# Editing a minibinder against a cyanobacterial transposase

The target is a transposase family protein, or possibly one domain of it, from an unclassified member of the Cyanobacteriota.

Target sequence: MASNAQLSLMNEILDLEGLSITHYQISNEIGIVLFIEKIDPTATCIYCGSTTRKLHQNNELTIRDLPWAEKAVYLKINRRQMRCNQCGNKFTEELSYVRKKRTYTERFKTKIIEEVLNSNMKNVAKRNGVSEQEIETMLKDLGQ

The site centered on a helix near the target's N-terminus, where L9, M10 and I13 offered a hydrophobic surface alongside A5, Q6, S8 and the acidic E12. Around it lay strand residues Y24, I26 and I32 and loop residues including D15, W68, A69 and K71.

Starting binder: MRRRRRDRDRIRRERRRFRKMIKLIRIILDFSVDENDKKTASYRMKKIGDGPTRDELIELLIILLQFRQD

Folding the sequences together gives this model.
């Protein structure tokens, strides 16, 4: 069981605003899995601008992030669908660190793109444990 | 001019975070109950020295996450 100081140190290294690590798993074969919760449970309605904490549906996702040393890091996060108190509409919470329909953080994508510019897709894919197809998707995100 | 100020501010924030990380490591070591864990961590801290890199602190964190805590 991780201590409060261990969790605090991990949060400082993770460096994602408004998120907190609740626990973790370390595997020599997989890497590091961090279980993440949002510190502030409220969300802003995209239709009317009011805040809500009414949860409609919770979707757990596994997202690749920057490695710690040479160990792969995966975030287990929740992308919530909320219900607005004011207008009654349902909306999916926006996450600043990951695009919709992606399994990696924007900063991981930035790292991969930078590595491709200094190497080639095959080497970068092998080194990072990602597919060349995933790298093509990342490059298309830049292309407009 | 503005670029220099932003670089100095970024560097200052990074140094503050570094000091916070070192403080947290000392707390983790103070609460460790196993003398072998303390020896392992002390050896790694000594090898790292006074100005650790981010990667060195992360490697130490990974070791500390395996320590038994009270």
């Amino acid at each position: 069981m991780a201590s409060n100081a261990q969790l605090s140190l991990m949060n400082e290294i993770l460096d994602l605003e408004g998120l907190s690590i609740t626990h973790y798993q370390i595997s020599n074969e997989i890497g590091i899995v961090l279980f993440i919760e949002k510190i502030d449970p409220t969300a802003t309605c995209i239709y009317c601008g009011s805040t809500t904490r009414k949860l409609h549906q919770n979707n757990e996702l596994t997202i690749r992030d920057l490695p710690w040393a040479e160990k792969a890091v995966y975030l287990k996060i929740n992308r919530r669908q909320m219900r607005c108190n004011q207008c009654g509409n349902k909306f999916t919470e926006e996450l600043s660190y990951v695009r919709k329909k992606r399994t990696y953080t924007e900063r991981f994508k930035t790292k991969i793109i930078e590595e491709v510019l200094n190497s080639n897709m095959k080497n970068v894919a092998k080194r990072n444990g990602v597919s060349e197809q995933e790298i093509e998707t990342m490059l298309k995100d830049l292309g407009q | 001019m503005r670029r220099r100020r932003r670089d100095r501010d970024r560097i200052r924030r990074e140094r503050r975070r570094f000091r916070k990380m070192i403080k947290l490591i000392r707390i983790i070591l103070d609460f460790s109950v196993d003398e072998n864990d303390k020896k392992t961590a002390s050896y790694r801290m000594k090898k790292i020295g006074d100005g650790p890199t981010r990667d060195e602190l992360i490697e130490l964190l990974i070791i500390l996450l395996q320590f038994r805590q009270d």

This 70-residue minibinder faced the site with its first and third helices. Each variant was built on the best design so far, the baseline, and compared with it. All structures and binding effects here were computed rather than measured, and could be wrong.

## 1. L24Y/S32V

Placed in the starting design, L24Y/S32V shifted predicted binding favorably. The binder's L24, in helix 1, had rested against the target's A5, S8 and L9. Tyrosine kept those partners and also reached E12, perhaps because a long ring with a polar tip suits the border between hydrophobic and charged surface.

Binder loop position 32 made no lasting target contact as serine or valine, and the binder's L61 lost touch with the target's M10. Tyrosine offered the more visible explanation, but neither edit was tested alone. Both entered the baseline.

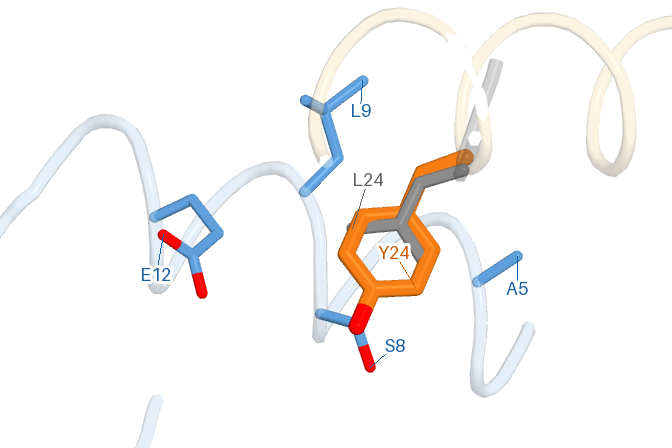
L24Y beside the target's A5, S8, L9 and E12, with the old side chain gray, the new one orange and target residues blue. These views use one predicted model apiece and draw its polar contacts as dashes; the text counts only contacts that most of the models share.

## 2. I25W

Predicted binding by the I25W variant trailed far behind that of the baseline. The binder's I25, in helix 1, had leaned on the target's L9, and with tryptophan there the complex could not be modelled reliably. The large indole may not have fitted where a compact side chain had. The edit was dropped.

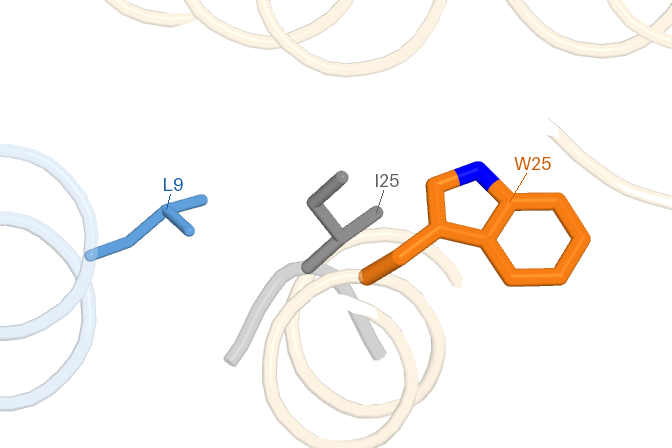
I25W next to the target's L9.

## 3. L61K

With L61K, the binder was predicted to grip the target far worse. In helix 3, L61 had nestled against the target's L9 and I13, whereas the lysine variant found no dependable binding position. Burying a charge among hydrophobic side chains is costly, which probably explains the loss. Leucine stayed.

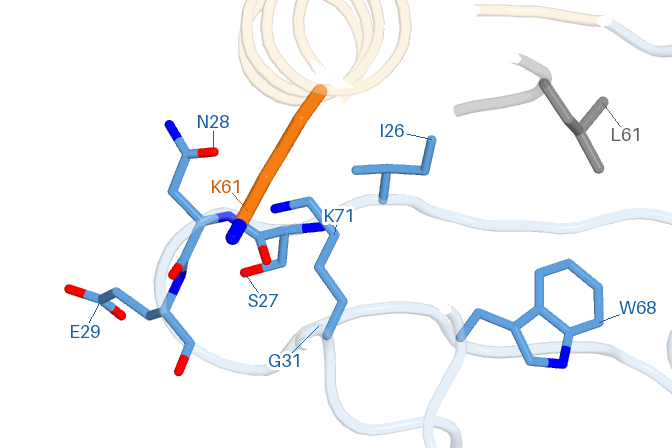
L61K overlaid on the earlier design's pose, with target residues including I26, W68 and K71.

## 4. R17K/L65F

When R17K/L65F was applied, modelled binding weakened. Lysine at position 17, in helix 1, preserved arginine's salt bridge to the target's D15. In helix 3, L65 had touched the target's Q6, M10, Y24 and I26. Phenylalanine kept Q6, M10 and a backbone hydrogen bond to the target's Y24, but traded packing against Y24 and I26 for L9.

The binder's Q66 picked up the target's I26, while its M21, I25 and I27 lost contact with the target's I13, L9 and A5, respectively. The ring may have nudged helix 1 away, though the lysine could also have contributed. Neither edit was kept.

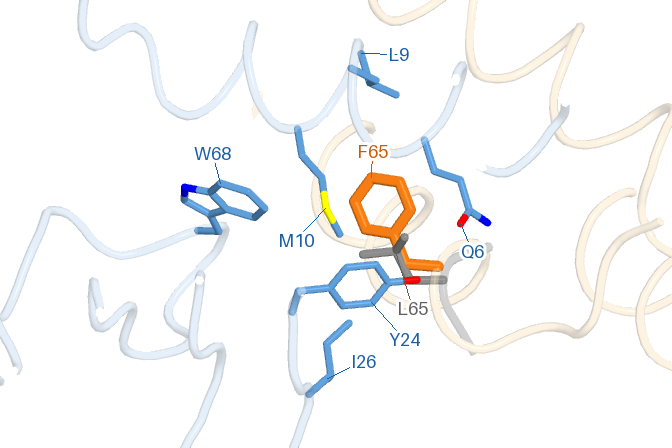
L65F among the target's Q6, L9, M10, Y24, I26 and W68.

## 5. E59V/L61F

Relative to the baseline, E59V/L61F seemed in the prediction to strongly disfavor complex formation. These helix 3 positions had touched different patches, E59 meeting the target's A69 and L61 its L9 and I13. One edit removed a charge and the other added a ring. With no trustworthy complex to inspect, their effects could not be separated, and the pair was set aside.

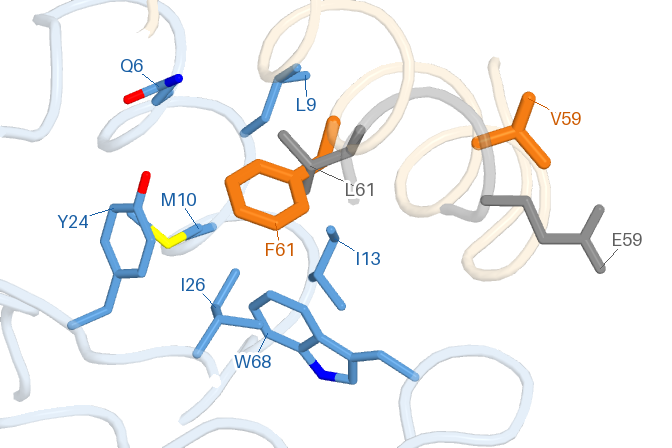
E59V/L61F with target residues including L9, M10, I13 and W68.

## 6. Y24W/L65A

Predicted binding with Y24W/L65A worsened sharply, and no convincing complex emerged. Tryptophan put a broader ring where the binder's Y24 had lain along the target's A5, S8, L9 and E12. Alanine removed most of the side chain that had reached the target's M10, Y24 and I26. Crowding at one position or a cavity at the other could have been responsible. The baseline stood.

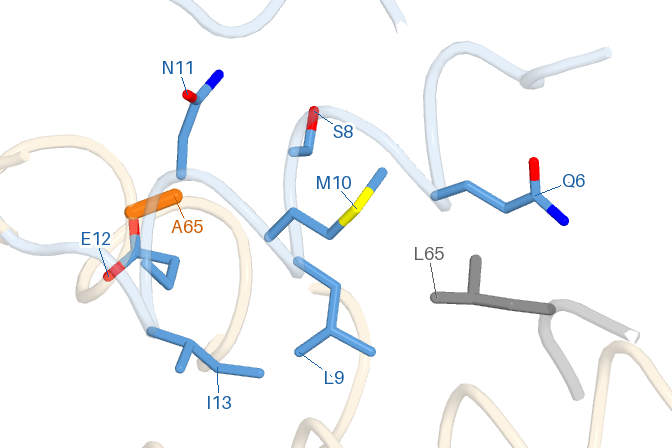
L65A overlaid on the earlier design's pose, with target residues including Q6, L9, M10 and I13.

## 7. L65W

L65W, placed in the baseline, shifted predicted binding very unfavorably. Leucine had fitted between the target's Q6 and M10 on the helix and its Y24 and I26 on the strand, and the tryptophan variant had no well-defined placement. As a lone edit, it suggested that hydrophobicity was not enough here and that the space was limited. It was discarded.

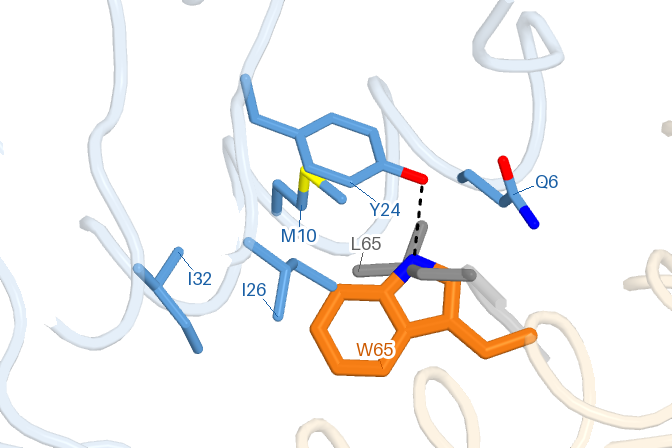
L65W among the target's Q6, M10, Y24, I26 and I32.

## 8. M21Y/Y24F

Computed binding by the M21Y/Y24F variant fell far short of the baseline's, leaving its position on the target uncertain. The binder's flexible M21, in helix 1, had touched the target's L9 and I13, where a rigid ring might fit poorly. One turn along, Y24F removed the hydroxyl from the side chain that reached the target's E12. The pairing could not show whether that hydroxyl mattered, and both edits were dropped.

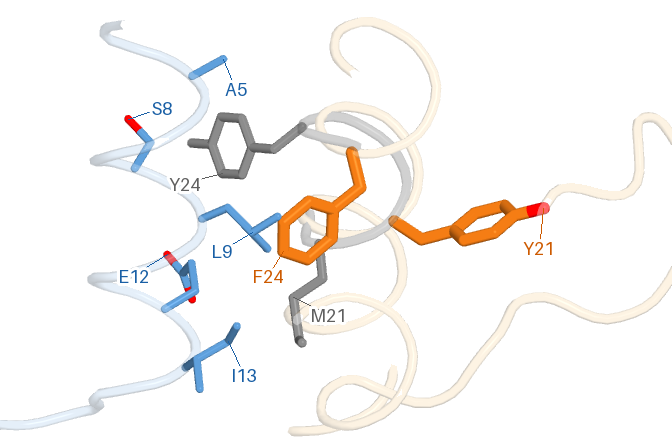
M21Y/Y24F overlaid on the earlier design's pose, with the target's A5, S8, L9, E12 and I13.

## 9. I58R

With I58R, the binder's modelled grip on the target was far worse. I58, in helix 3, had sat against the target's I13 and W68, and the arginine variant yielded no credible complex. Arginine can stack on tryptophan, but its length and charge probably suited this hydrophobic spot poorly. Isoleucine was retained.

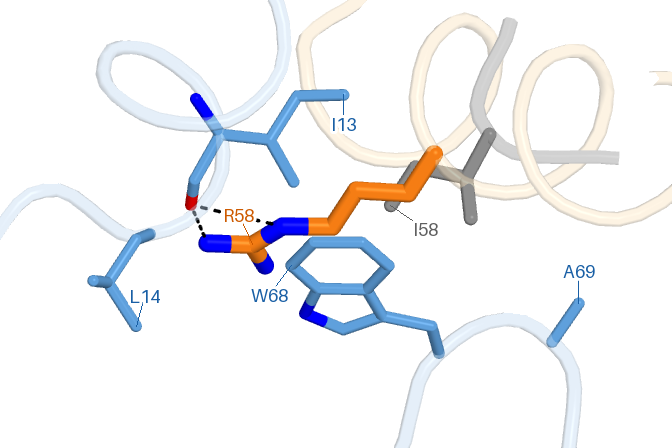
I58R near the target's I13, L14, W68 and A69.

## 10. R17K/Y24N

Once R17K/Y24N was applied, predicted binding weakened greatly, and the complex was too uncertain to interpret. Lysine had preserved the salt bridge to the target's D15 in variant 4, so suspicion leaned toward asparagine, which is too short and polar to cover the target's A5, S8, L9 and E12 as tyrosine had. That remained an inference, and neither edit went forward.

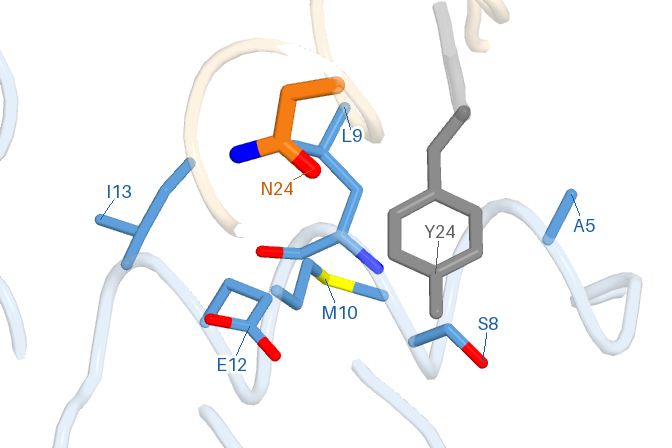
Y24N overlaid on the earlier design's pose, with target residues including A5, S8, L9 and E12.

## 11. L65V

Compared with the baseline, L65V was predicted to heavily disfavor complex formation. No reliable arrangement replaced leucine's contacts with the target's Q6, M10, Y24 and I26. Valine is hydrophobic too, but it is shorter, branches next to the backbone and is less at home in a helix. Together with L65W, this pointed to a need for leucine's particular shape, so the baseline was unchanged.

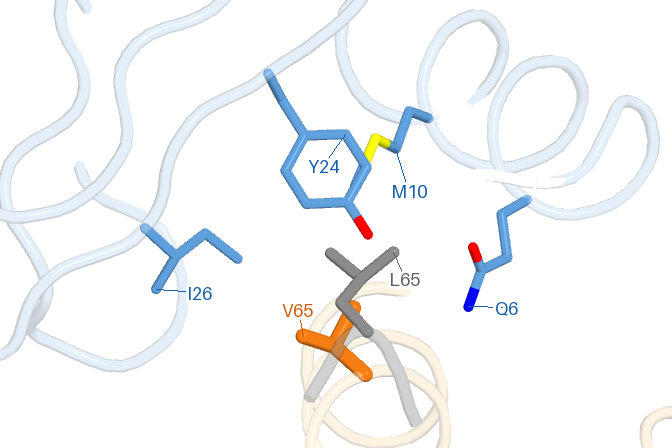
L65V among the target's Q6, M10, Y24 and I26.

## 12. K20R/Q69N

Predicted binding with K20R/Q69N improved. In helix 1, arginine maintained lysine's packing and salt bridge with the target's E12. In the binder's terminal loop, Q69 had grazed the target's S3 and Q6, while asparagine brushed only Q6. The binder's E59 also loosened its contact with the target's A69.

Arginine's guanidinium can pair well with a carboxylate, but the contacts did not explain the gain or show which edit supplied it. Both joined the baseline.

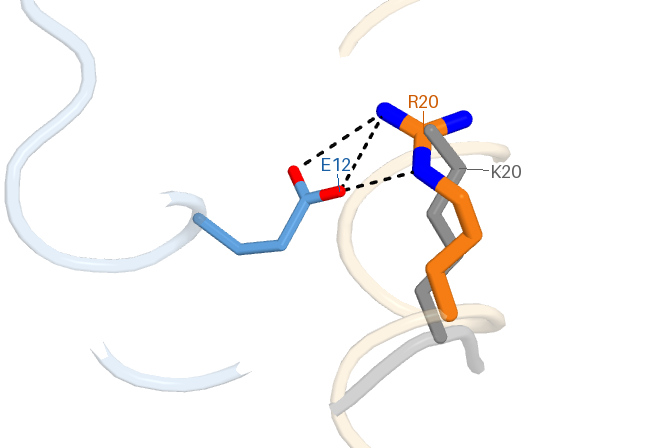
K20R beside the target's E12.

## 13. R54F/L61Y

Introduced into the baseline, R54F/L61Y moved predicted binding steeply downward, with no dependable complex. The binder's R54, in helix 3, had hydrogen-bonded to the backbone of the target's I13, which a phenylalanine side chain cannot do. Tyrosine at 61 brought a hydroxyl to the hydrophobic surface around the target's L9, where it may have lacked a partner. Either could have been costly, and both were left behind.

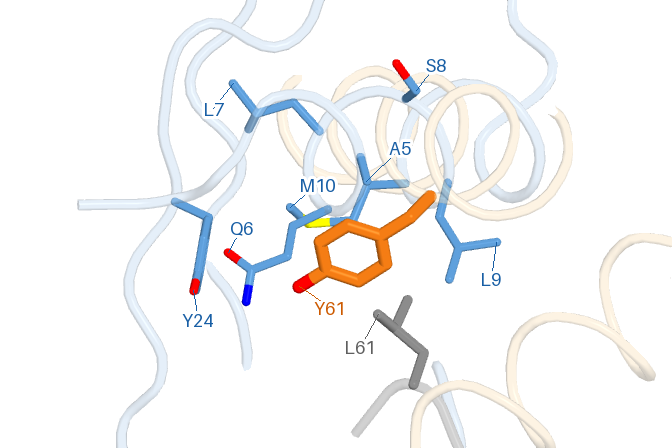
L61Y overlaid on the earlier design's pose, with target residues including Q6, L9, M10 and Y24.

## 14. L65F/N69G

Modelled binding by the L65F/N69G variant lagged far behind the baseline's, and its placement was unresolved. The binder's N69 had only skimmed the target's Q6, so glycine gave up little contact, though it may have loosened the chain's end. Phenylalanine again replaced the leucine that met the target's M10, Y24 and I26. A second setback involving L65F made it the likelier cause without isolating it. The pair was dropped.

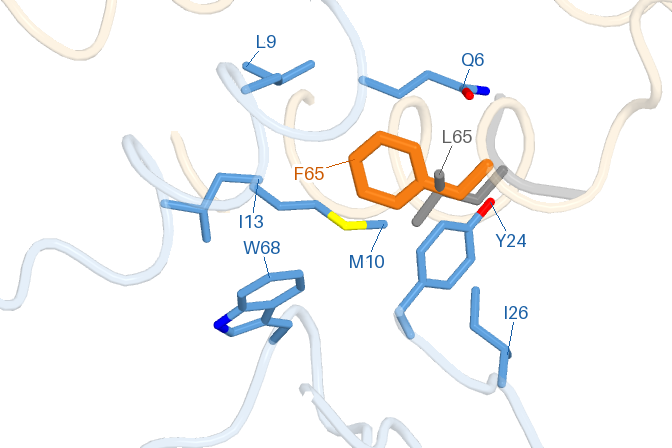
L65F with target residues including Q6, M10, Y24 and I26.

## 15. L65E

With L65E, the binder was expected to hold the target far less well. Glutamate is close to leucine in size, but it would bring a negative charge to the largely hydrophobic hollow lined by the target's Q6, M10, Y24 and I26. That mismatch plausibly explained why no clear complex was modelled. Leucine remained.

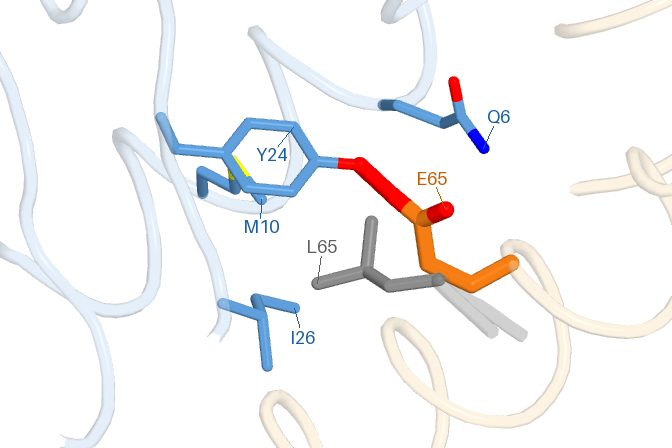
L65E among the target's Q6, M10, Y24 and I26.

## 16. I62M/L65P

When I62M/L65P was applied, computed binding weakened drastically, leaving no trustworthy structure. The binder's I62, in helix 3, had rested on the target's I32 and K71, and methionine was a fairly mild substitute. Proline at 65 would both withdraw leucine from the target's M10, Y24 and I26 and tend to break the helix. It was the stronger suspect, although the edits were tested, and discarded, together.

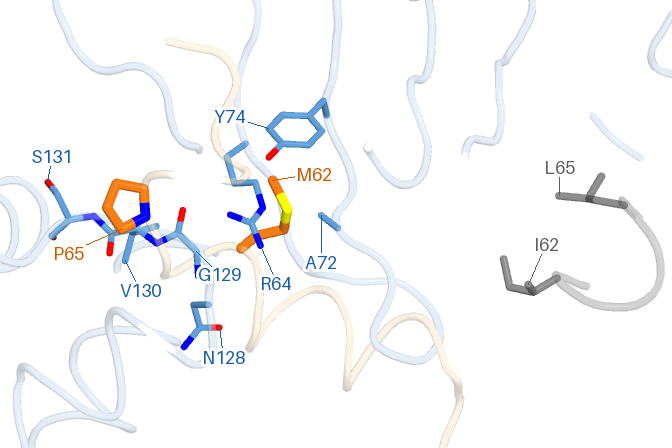
I62M/L65P overlaid on the earlier design's pose, with target residues including R64, A72 and Y74.

## 17. R17I/I62Q

Against the baseline, R17I/I62Q appeared to make the predicted complex far less favorable, and its geometry was uncertain. The binder's R17 had formed a salt bridge with the target's D15 and a hydrogen bond to the backbone of E12, neither of which an isoleucine side chain can supply. Glutamine at 62 put a polar amide by the target's I32 and K71. Either swap could account for the loss, and neither was kept.

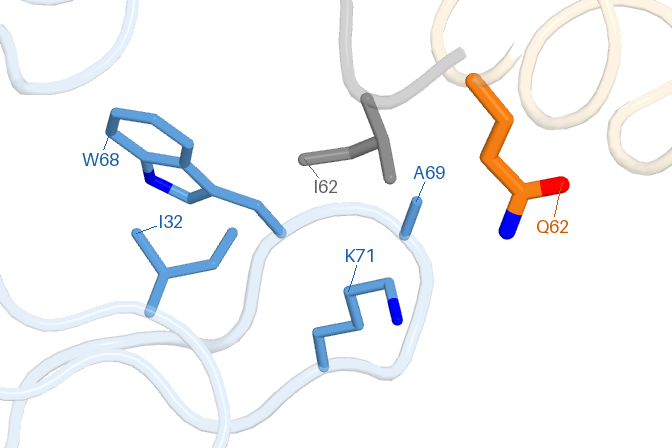
I62Q near the target's I32, W68, A69 and K71.

## 18. Y24Q/E59T

Predicted binding with Y24Q/E59T deteriorated badly, and the binder had no settled position. Glutamine lacked the flat ring that the binder's Y24 had laid over the target's A5, S8, L9 and E12. E59 had only a glancing contact with the target's A69, but threonine there could have weakened helix 3 or altered the charge balance. The cause stayed open, and the baseline was retained.

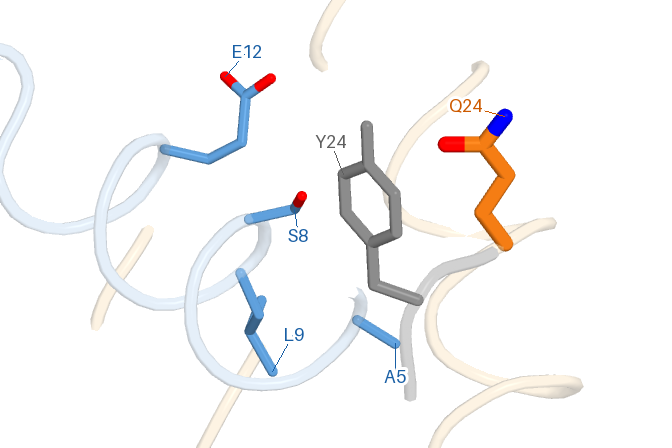
Y24Q overlaid on the earlier design's pose, with the target's A5, S8, L9 and E12.

## 19. L61F

L61F, placed in the baseline, shifted predicted binding favorably. By this point the binder's L61 touched only the target's L9, whereas phenylalanine spanned Q6, L9, M10 and I13. The nonpolar ring apparently filled space that leucine had left open, and the edit was kept.

The same edit had been part of variant 5's steep loss. That cast suspicion on E59V, although the earlier variant also lacked K20R/Q69N.

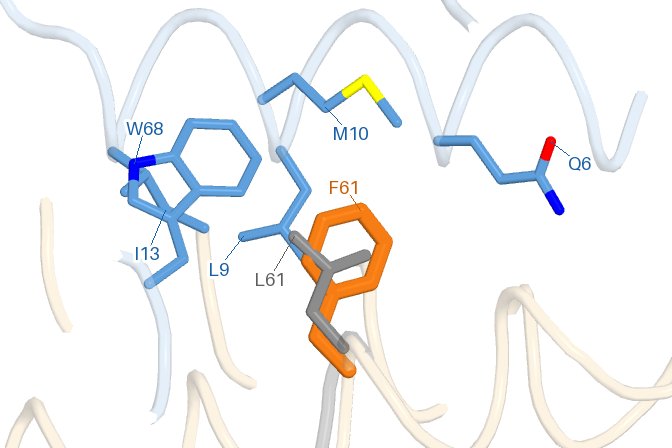
L61F among the target's Q6, L9, M10, I13 and W68.

## What this target wants from a binder

The best design carried K20R/L24Y/S32V/L61F/Q69N. It was predicted to bind far better than the starting design, with a confidently modelled interface.

Final binder: MRRRRRDRDRIRRERRRFRRMIKYIRIILDFVVDENDKKTASYRMKKIGDGPTRDELIELFIILLQFRND

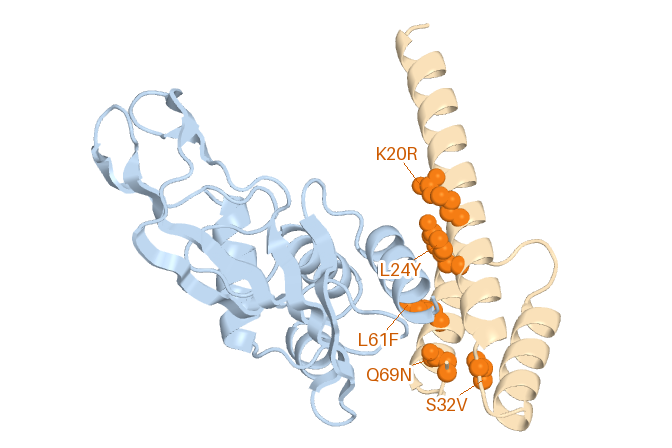
The final complex, with the target pale blue, the binder pale orange and side chains that differ from the start as orange spheres.

The predictions favored a closely fitted hydrophobic center. On the binder's helix 3, that meant phenylalanine at 61 across the target's L9, M10 and I13, and leucine at 65 reaching the target's Y24 and I26. Isoleucines at binder positions 58 and 62 covered the patch around the target's W68.

On helix 1, the favored design laid tyrosine at 24 along the target's helix from A5 to E12. The binder's M21 and I25 met the target's L9, its I27 and I28 met A5, and its F31 reached M1 and A2. At the polar edge, the predictions favored keeping positive charges at binder positions 17 and 20, both arginine here, opposite the target's D15 and E12, along with R54 hydrogen-bonded to the backbone of the target's I13.

The clearest things to avoid, according to the single-edit predictions, were lysine at binder position 61, arginine at 58, tryptophan at 25, and glutamate, valine or tryptophan at 65. Every replacement of the binder's Y24 also fared poorly, though always with a second edit. Added bulk was favored only selectively: a ring improved predicted binding at 61, while at 65 nothing tried matched leucine.